# Fitting a minibinder to a Microcystis sigma-70 domain

A tryptophan projects from one helix of the target, amid a surface of leucines, other aromatic rings and charged side chains. The target is an RNA polymerase sigma-70 region 2 domain-containing protein from Microcystis, possibly just one domain of it, and the binder is a helical protein of 72 residues.

Target sequence: MLLSLNKTQNNSRQKHQSVTAEANLLKQLSLGEQKAFWSLWLSHQEYLYCRCINWMGGNRKDAEEALSRATIKAWEKLPIHAEKITNPQAWLTRMTHNVCVDIHREN

Starting binder: MSKKEIQKIAAEAILKIFLALIRSSEKNDDEKKYKKFQKIYNKAKKILLEDLPDEEIVEKMKNLLEEVEEIE

A model of the two together, with the target as the first chain:
């Protein structure tokens, strides 16, 4: 029932089977195949931006800074942690939130 | 140029292009202008996923960012 609520019939831009595809991307990253980073990151970038806007209280400049830092940090950290990540969206969200907390403390 | 520096340039470019698309949506730009940003963003994503030399990736991404800046 819950899966039937997903409107997945239009395949353009949708990440049907994304759980399996992301597991493959994480394995590639753990083996040093850094090109997989962009495939994984770009599927989450829009979501993470929306989270940054909310966490920074609507402050667009701070949210943009947070997402910028988060991109670089994810590029550095994902290969290191990839073997243990089972939920990439949750992992990226927590990492990005920590970046937002850092920015808040600097302000 | 190191791989880290290349990735930082690419990350900054794709982020700036993405944010231009977001700003266009939030300003209620006309559909033609929004579609231009969307097309550029889609090209930028394809460049990052292609098996290209690092210097070519940087050059192509900078060119797309210049296109965005001219429209915006």
């Amino acid at each position: 029932m819950l899966l039937s609520l997903n409107k997945t019939q239009n395949n353009s831009r949708q990440k049907h089977q994304s759980v399996t595809a992301e597991a493959n991307l994480l394995k590639q990253l753990s083996l040093g195949e850094q090109k997989a980073f962009w495939s994984l990151w770009l599927s989450h970038q829009e979501y993470l931006y929306c989270r940054c806007i909310n966490w920074m209280g609507g402050n667009r400049k701070d949210a943009e800074e947070a997402l910028s830092r988060a991109t670089i940090k994810a590029w550095e950290k994902l290969p290191i942690h990839a073997e243990k990540i089972t939920n990439p969206q949750a992992w990226l969200t927590r990492m990005t939130h920590n970046v937002c907390v850092d920015i808040h403390r600097e302000n | 140029m190191s791989k880290k520096e290349i990735q930082k340039i690419a990350a900054e470019a794709i982020l700036k292009i993405f944010l231009a698309l977001i700003r266009s949506s939030e300003k209620n730009d006309d559909e033609k202008k929004y579609k231009k940003f969307q097309k550029i963003y889609n090209k930028a994503k394809k460049i990052l996923l292609e098996d290209l030399p690092d210097e070519e990736i940087v050059e192509k991404m900078k060119n797309l960012l210049e296109e965005v800046e001219e429209i915006e």

All structures and outcomes here come from computation, not from experiment. Each round makes replacements in the reference, the best binder so far, which is initially the starting design.

## Round 1: L15H

Q: L15, on the binder's first helix, packs against target L67 and S68. Is L15H a predicted improvement or regression in binding?

A: A large regression. Histidine keeps both neighbours and hydrogen-bonds to S68, while the backbone of binder L52 bonds to target K35. These gains apparently cannot repay the cost of putting a polar ring against L67.

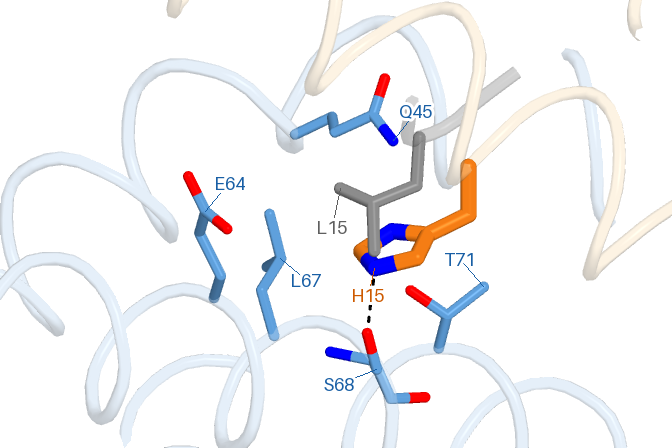
L15H near target L67 and S68, with the old side chain gray, the new one orange and target residues blue. Only one of the repeated predictions is pictured each time, with dashes for its possible hydrogen bonds; only those that persist from model to model count as bonds in the text.

## Round 2: E50D

Q: Binder E50, in a loop, only grazes target K35. What is the predicted consequence of E50D for engagement?

A: Probably no change, so the reference stays. Aspartate keeps the negative charge on a shorter arm, and its contact with K35 is just as marginal.

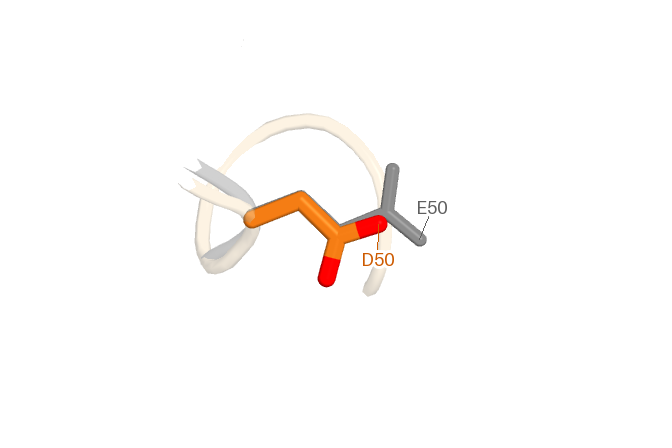
E50D, with no target residue close enough to draw.

## Round 3: L48Y

Q: L48, on the binder's second helix, rests against target W38. Would L48Y be expected to disrupt binding?

A: Yes, severely. Tyrosine touches W38 and target L42, and binder I14 also reaches L42, but binder L49 loses W38. The larger ring may disturb the packing around the tryptophan.

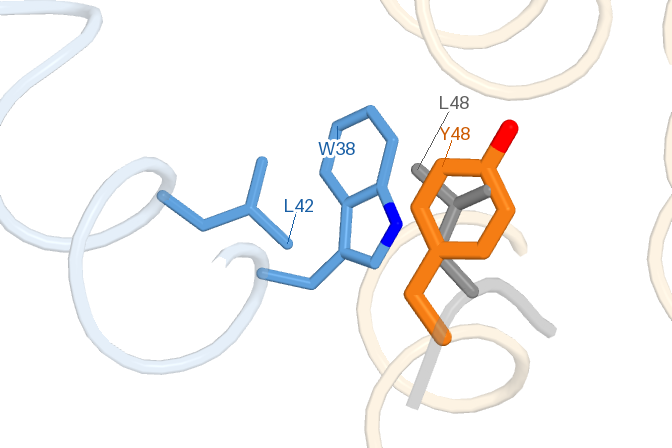
L48Y beside target W38 and L42.

## Round 4: E26Y

Q: E26, on the binder's first helix, lies against target R60 and forms a salt bridge with it. Does E26Y improve or worsen predicted binding?

A: It worsens it. Tyrosine still lies against R60, but the binder shifts, and its R23 now packs against target E64. A neutral ring cannot replace the charge pairing, which likely explains the loss.

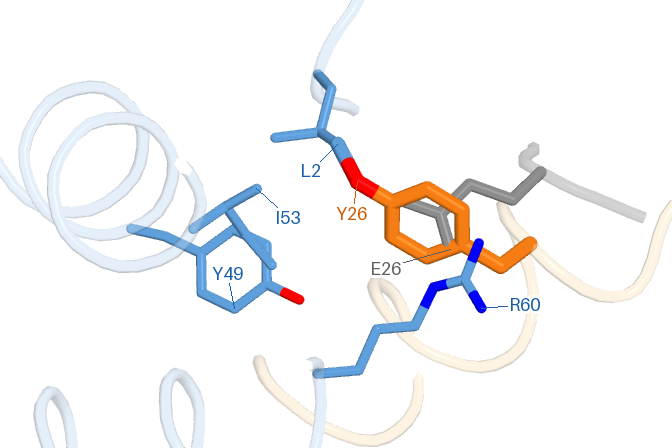
E26Y with target Y49, I53 and R60.

## Round 5: L15K

Q: Binder L15 sits against target L67 and S68. What does the model predict for engagement with L15K?

A: Probably much weaker engagement. Lysine hydrogen-bonds to S68 but leaves L67. Binder K8 also loses target I72, and binder Y41 loses its bond to target Q45. As with histidine, a polar group seems a poor trade for hydrophobic contact here.

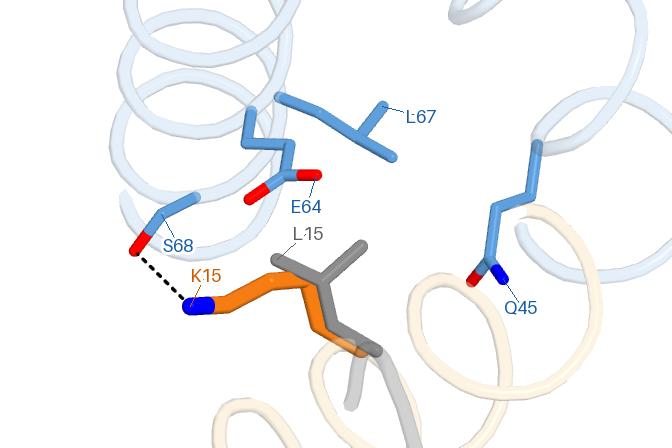
L15K near target E64, L67 and S68.

## Round 6: L49F

Q: L49, on the binder's second helix, touches target W38 and S39. Would L49F disrupt modelled binding?

A: Yes, badly. Phenylalanine keeps both partners and adds target L42, so the contacts alone do not explain the decline. The ring may be too bulky to sit comfortably.

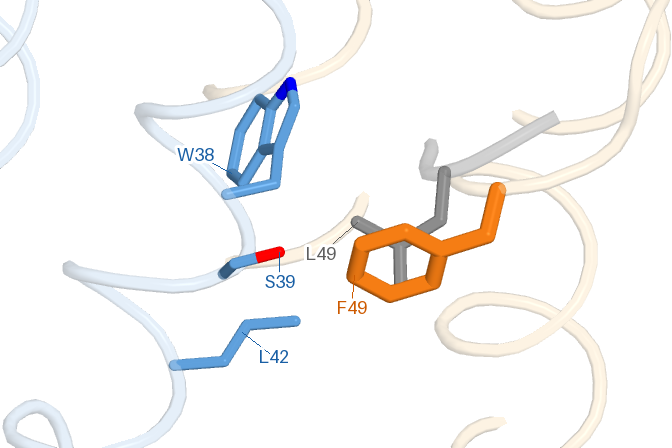
L49F beside target W38, S39 and L42.

## Round 7: E69K

Q: E69, on the binder's third helix, has no lasting contact with the target. Is E69K an improvement or a regression in predicted binding?

A: Neither; it performs on par and is not kept. Lysine also stays clear of the target, which probably makes the charge reversal unimportant.

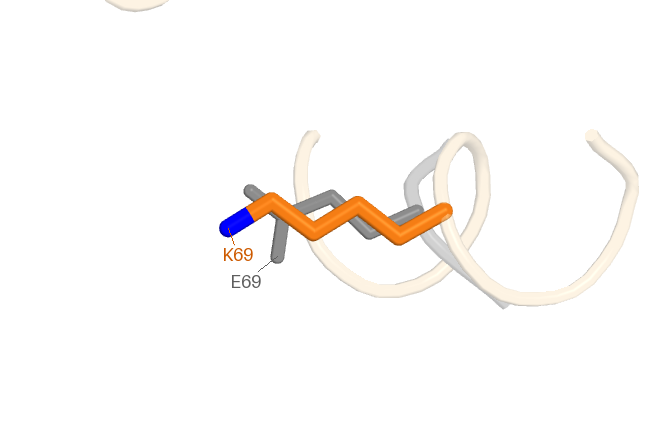
E69K, with no target residue near enough to show.

## Round 8: L48F

Q: Binder L48 leans on target W38. How is L48F predicted to affect engagement?

A: Engagement is probably far weaker. Phenylalanine stays on W38, and binder I14, I22 and L52 gain contacts with target L42, L3 and K35, respectively. Yet binder L49 again loses W38. Phenylalanine lacks tyrosine's hydroxyl, so the ring itself is the likelier problem in both.

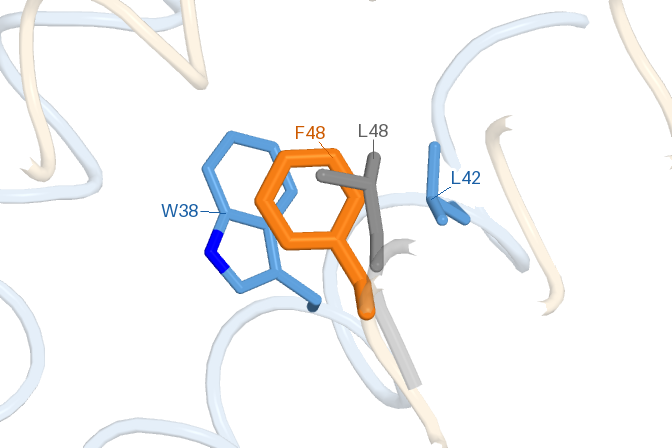
L48F next to target W38 and L42.

## Round 9: L48W

Q: Would L48W, exchanging the binder leucine beside target W38 for tryptophan, be expected to disrupt binding?

A: Yes, severely. The model cannot place this binder reliably, so its contacts are unknown. The result fits a space that accommodates leucine better than any ring tried.

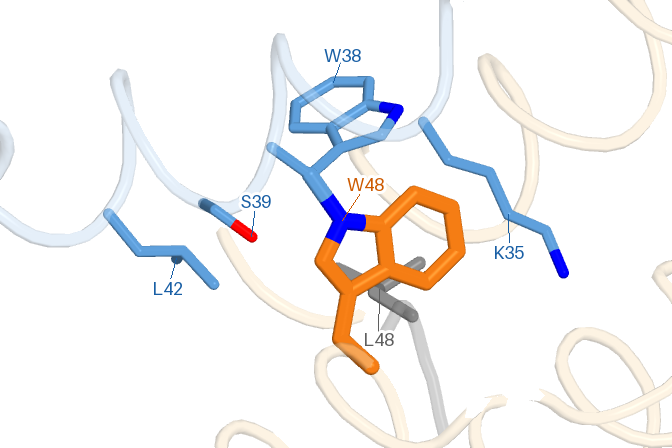
L48W with target K35, W38, S39 and L42.

## Round 10: L15F

Q: L15F keeps the binder's contact point with target L67 and S68 hydrophobic. Is it a predicted improvement or regression in binding?

A: A large regression. Phenylalanine retains both contacts and extends to target E64. Since histidine, lysine and phenylalanine all fare poorly, the position seems to need leucine's shape as well as its nonpolar character.

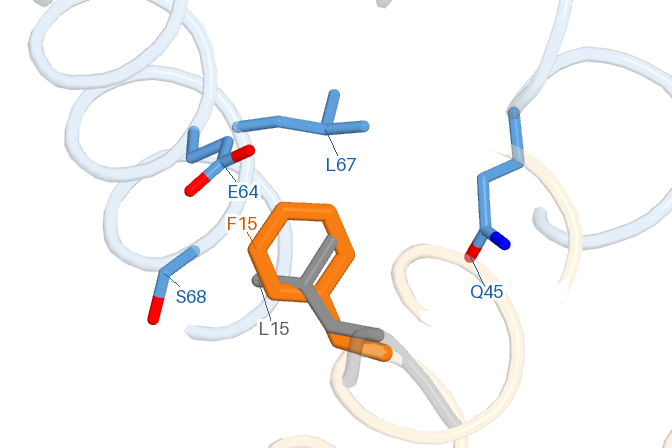
L15F near target E64, L67 and S68.

## Round 11: L48Q

Q: L48Q puts a polar side chain of similar size where binder L48 meets target W38. What is the expected effect on engagement?

A: Probably much weaker engagement. Glutamine still touches W38, but the binder moves: its I14 meets target L42, and its R23 approaches the like-charged target R60. Avoiding bulk is apparently not enough, as an amide is a poor substitute for leucine against the tryptophan.

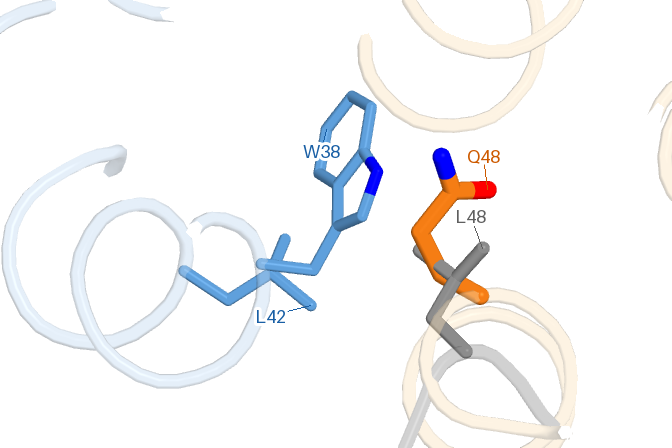
L48Q beside target W38 and L42.

## Round 12: F18Q/L49I

Q: F18, on the binder's first helix, packs against target Q45, E46, Y49 and L67, while binder L49 touches W38 and S39. Would F18Q/L49I disrupt predicted binding?

A: Yes, greatly. Q18 only brushes Q45 and E46, and I49 keeps W38 alone. The binder shifts, and its R23 loses a salt bridge to target E64. Removing the broad ring is a plausible cause, but the two replacements cannot be separated.

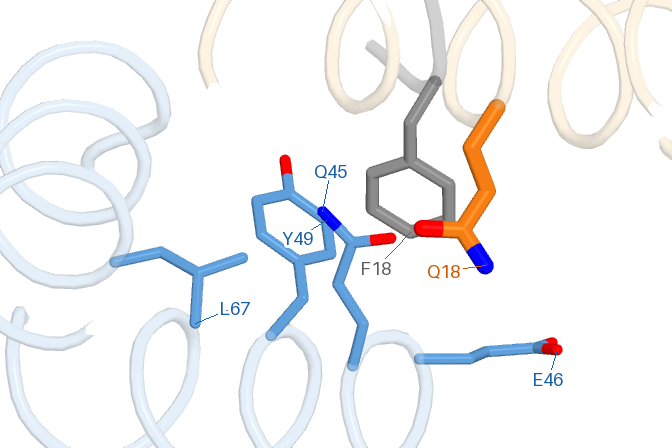
F18Q with target Q45, E46, Y49 and L67.

## Round 13: F18L/L49Q

Q: Binder F18 spans target Q45, E46, Y49 and L67, and binder L49 adjoins W38 and S39. Does F18L/L49Q improve or worsen modelled binding?

A: It worsens it sharply, and no dependable arrangement of the complex emerges. Leucine may cover too little of the ring's patch, glutamine may suit W38 poorly, or both.

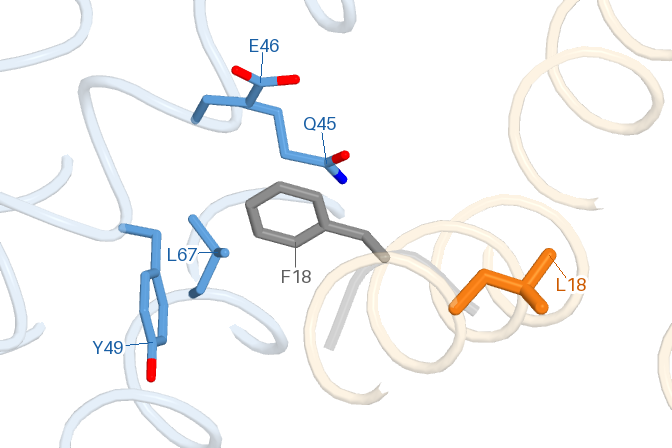
F18L, laid onto the earlier design's pose, near target Q45, E46, Y49 and L67.

## Round 14: Q7F/N42Y

Q: Q7, on the binder's first helix, hydrogen-bonds to target W38 and W75 and lies against W75. N42, on its second helix, makes no steady target contact. What is predicted for engagement with Q7F/N42Y?

A: Probably far weaker engagement. The binder's placement is too uncertain to read contacts from, and this round cannot show whether one new ring or the combination is responsible.

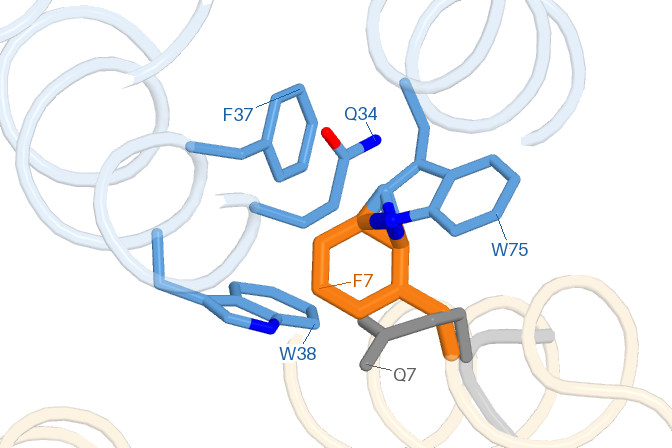
Q7F with target Q34, F37, W38 and W75.

## Round 15: K4R/L49T

Q: K4, on the binder's first helix, rests on target W75 and forms a salt bridge with E76. Binder L49 touches target W38 and S39. Would K4R/L49T be expected to disrupt binding?

A: No, it enhances predicted binding and becomes the reference. Both new residues keep their predecessors' partners. Binder K3 gains target W75 and the L52 backbone bonds to target K35, although binder F18 loses Q45 and L67. Arginine's flat charged group may suit W75 and E76, and compact threonine may fit more easily beside W38, but neither can be credited alone.

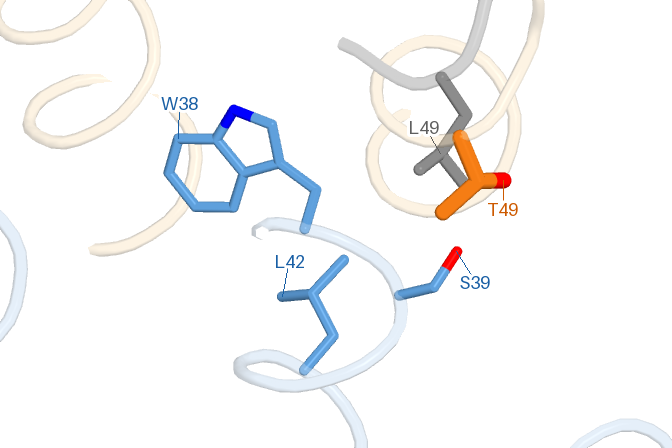
L49T beside target W38, S39 and L42.

## Round 16: I14N

Q: I14, on the binder's first helix, packs against target W38. Is I14N a predicted improvement or regression in binding over the new reference?

A: An improvement, and it is carried forward. Asparagine stays against W38 and adds a hydrogen bond to target Q45, with which binder F18 regains contact. The position borders both a ring and a polar side chain, so a small amide plausibly serves both.

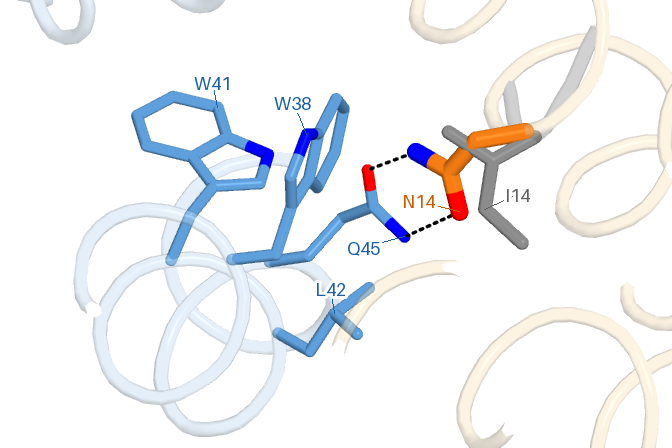
I14N among target W38, W41, L42 and Q45.

## Round 17: F18H/E26Y

Q: In this reference, binder F18 contacts target Q45, E46, Y49 and L67, while binder E26 touches target M1 and pairs with R60. What should F18H/E26Y do to modelled engagement?

A: Probably weaken it greatly. Histidine hydrogen-bonds to Q45 and touches E46 but gives up Y49 and L67. Tyrosine meets R60 without a salt bridge. E26Y alone was harmful on the starting design, so the lost hydrophobic contacts at position 18 may be only part of the cause.

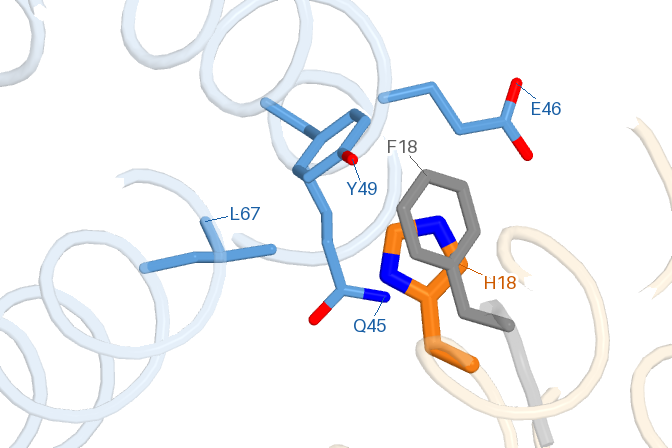
F18H with target Q45, E46, Y49 and L67.

## Round 18: K43Q

Q: K43, on the binder's second helix, has no persistent target contact. Would K43Q disrupt predicted binding?

A: No, binding looks undisturbed in the model, and the reference is unchanged. Glutamine makes no lasting contact either, so the lost charge seems to matter little.

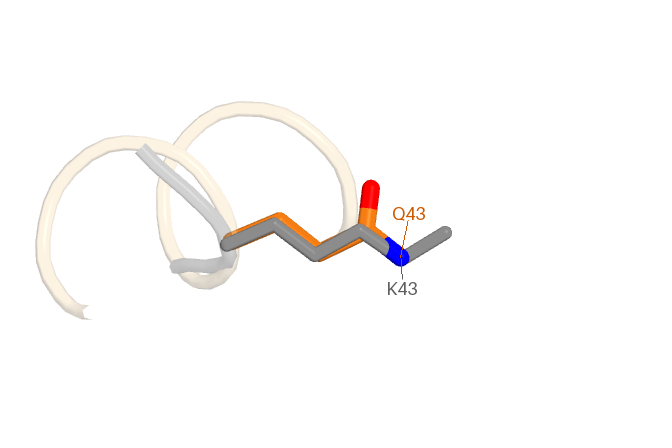
K43Q, with no target residue within drawing range.

## Round 19: Q7F

Q: Binder Q7 now lies against target W38 and W75 and hydrogen-bonds to W75. Is Q7F by itself a predicted improvement or regression in binding?

A: An improvement, and it becomes the reference. Phenylalanine packs among target F37, W38, T71, I72 and W75, and filling this largely nonpolar pocket apparently outweighs the lost hydrogen bond. That casts suspicion on N42Y in round 14, though the reference has also changed since then.

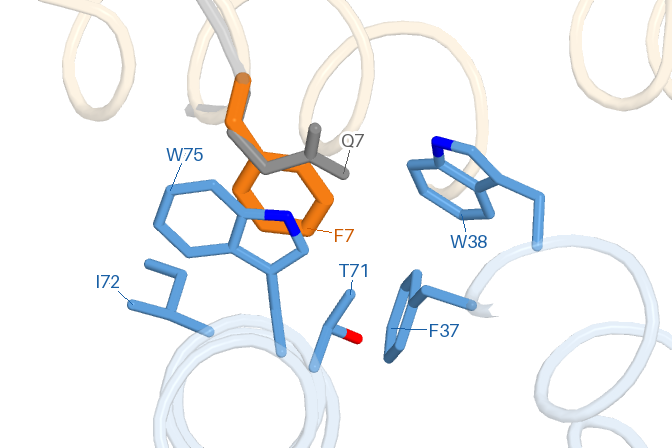
Q7F among target F37, W38, T71, I72 and W75.

## What the target wants

The best design carries K4R/Q7F/I14N/L49T. Its interface is modelled with confidence, and its predicted binding is far better than the starting design's.

Final binder: MSKREIFKIAAEANLKIFLALIRSSEKNDDEKKYKKFQKIYNKAKKILTEDLPDEEIVEKMKNLLEEVEEIE

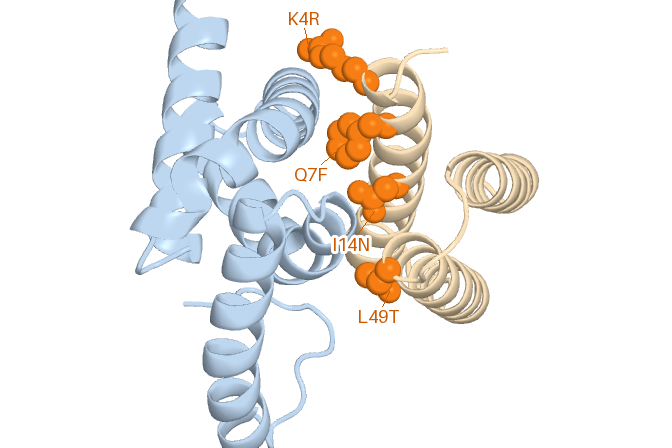
The final complex, with the target pale blue, the binder pale orange and side chains that differ from the start as orange spheres.

The predictions favor an interface built around target W38, which binder F7, A11, N14, L48 and T49 surround. Position 7 benefits from an aromatic ring reaching toward target F37 and W75, and position 14 from a small amide that can bond to target Q45. Position 48 prefers leucine to every ring tried and to glutamine. Position 49 accepts threonine, tested only alongside K4R, and fares poorly with phenylalanine.

Further along the first helix, the predictions favor leucine at 15, against target L67 and S68. They also support keeping phenylalanine at 18, against target Y49 and its neighbours, though it was only ever changed together with another residue. Complementary charges flank this core, with binder R4 paired to target E76, E26 to R60 and D54 to K35.

The changes to avoid, by these predictions, are bulky or polar substitutes for binder L15 and L48, and loss of the acid at position 26. Extra contacts do not rescue a side chain that fits poorly, and the replacements at peripheral positions 43, 50 and 69 make little difference.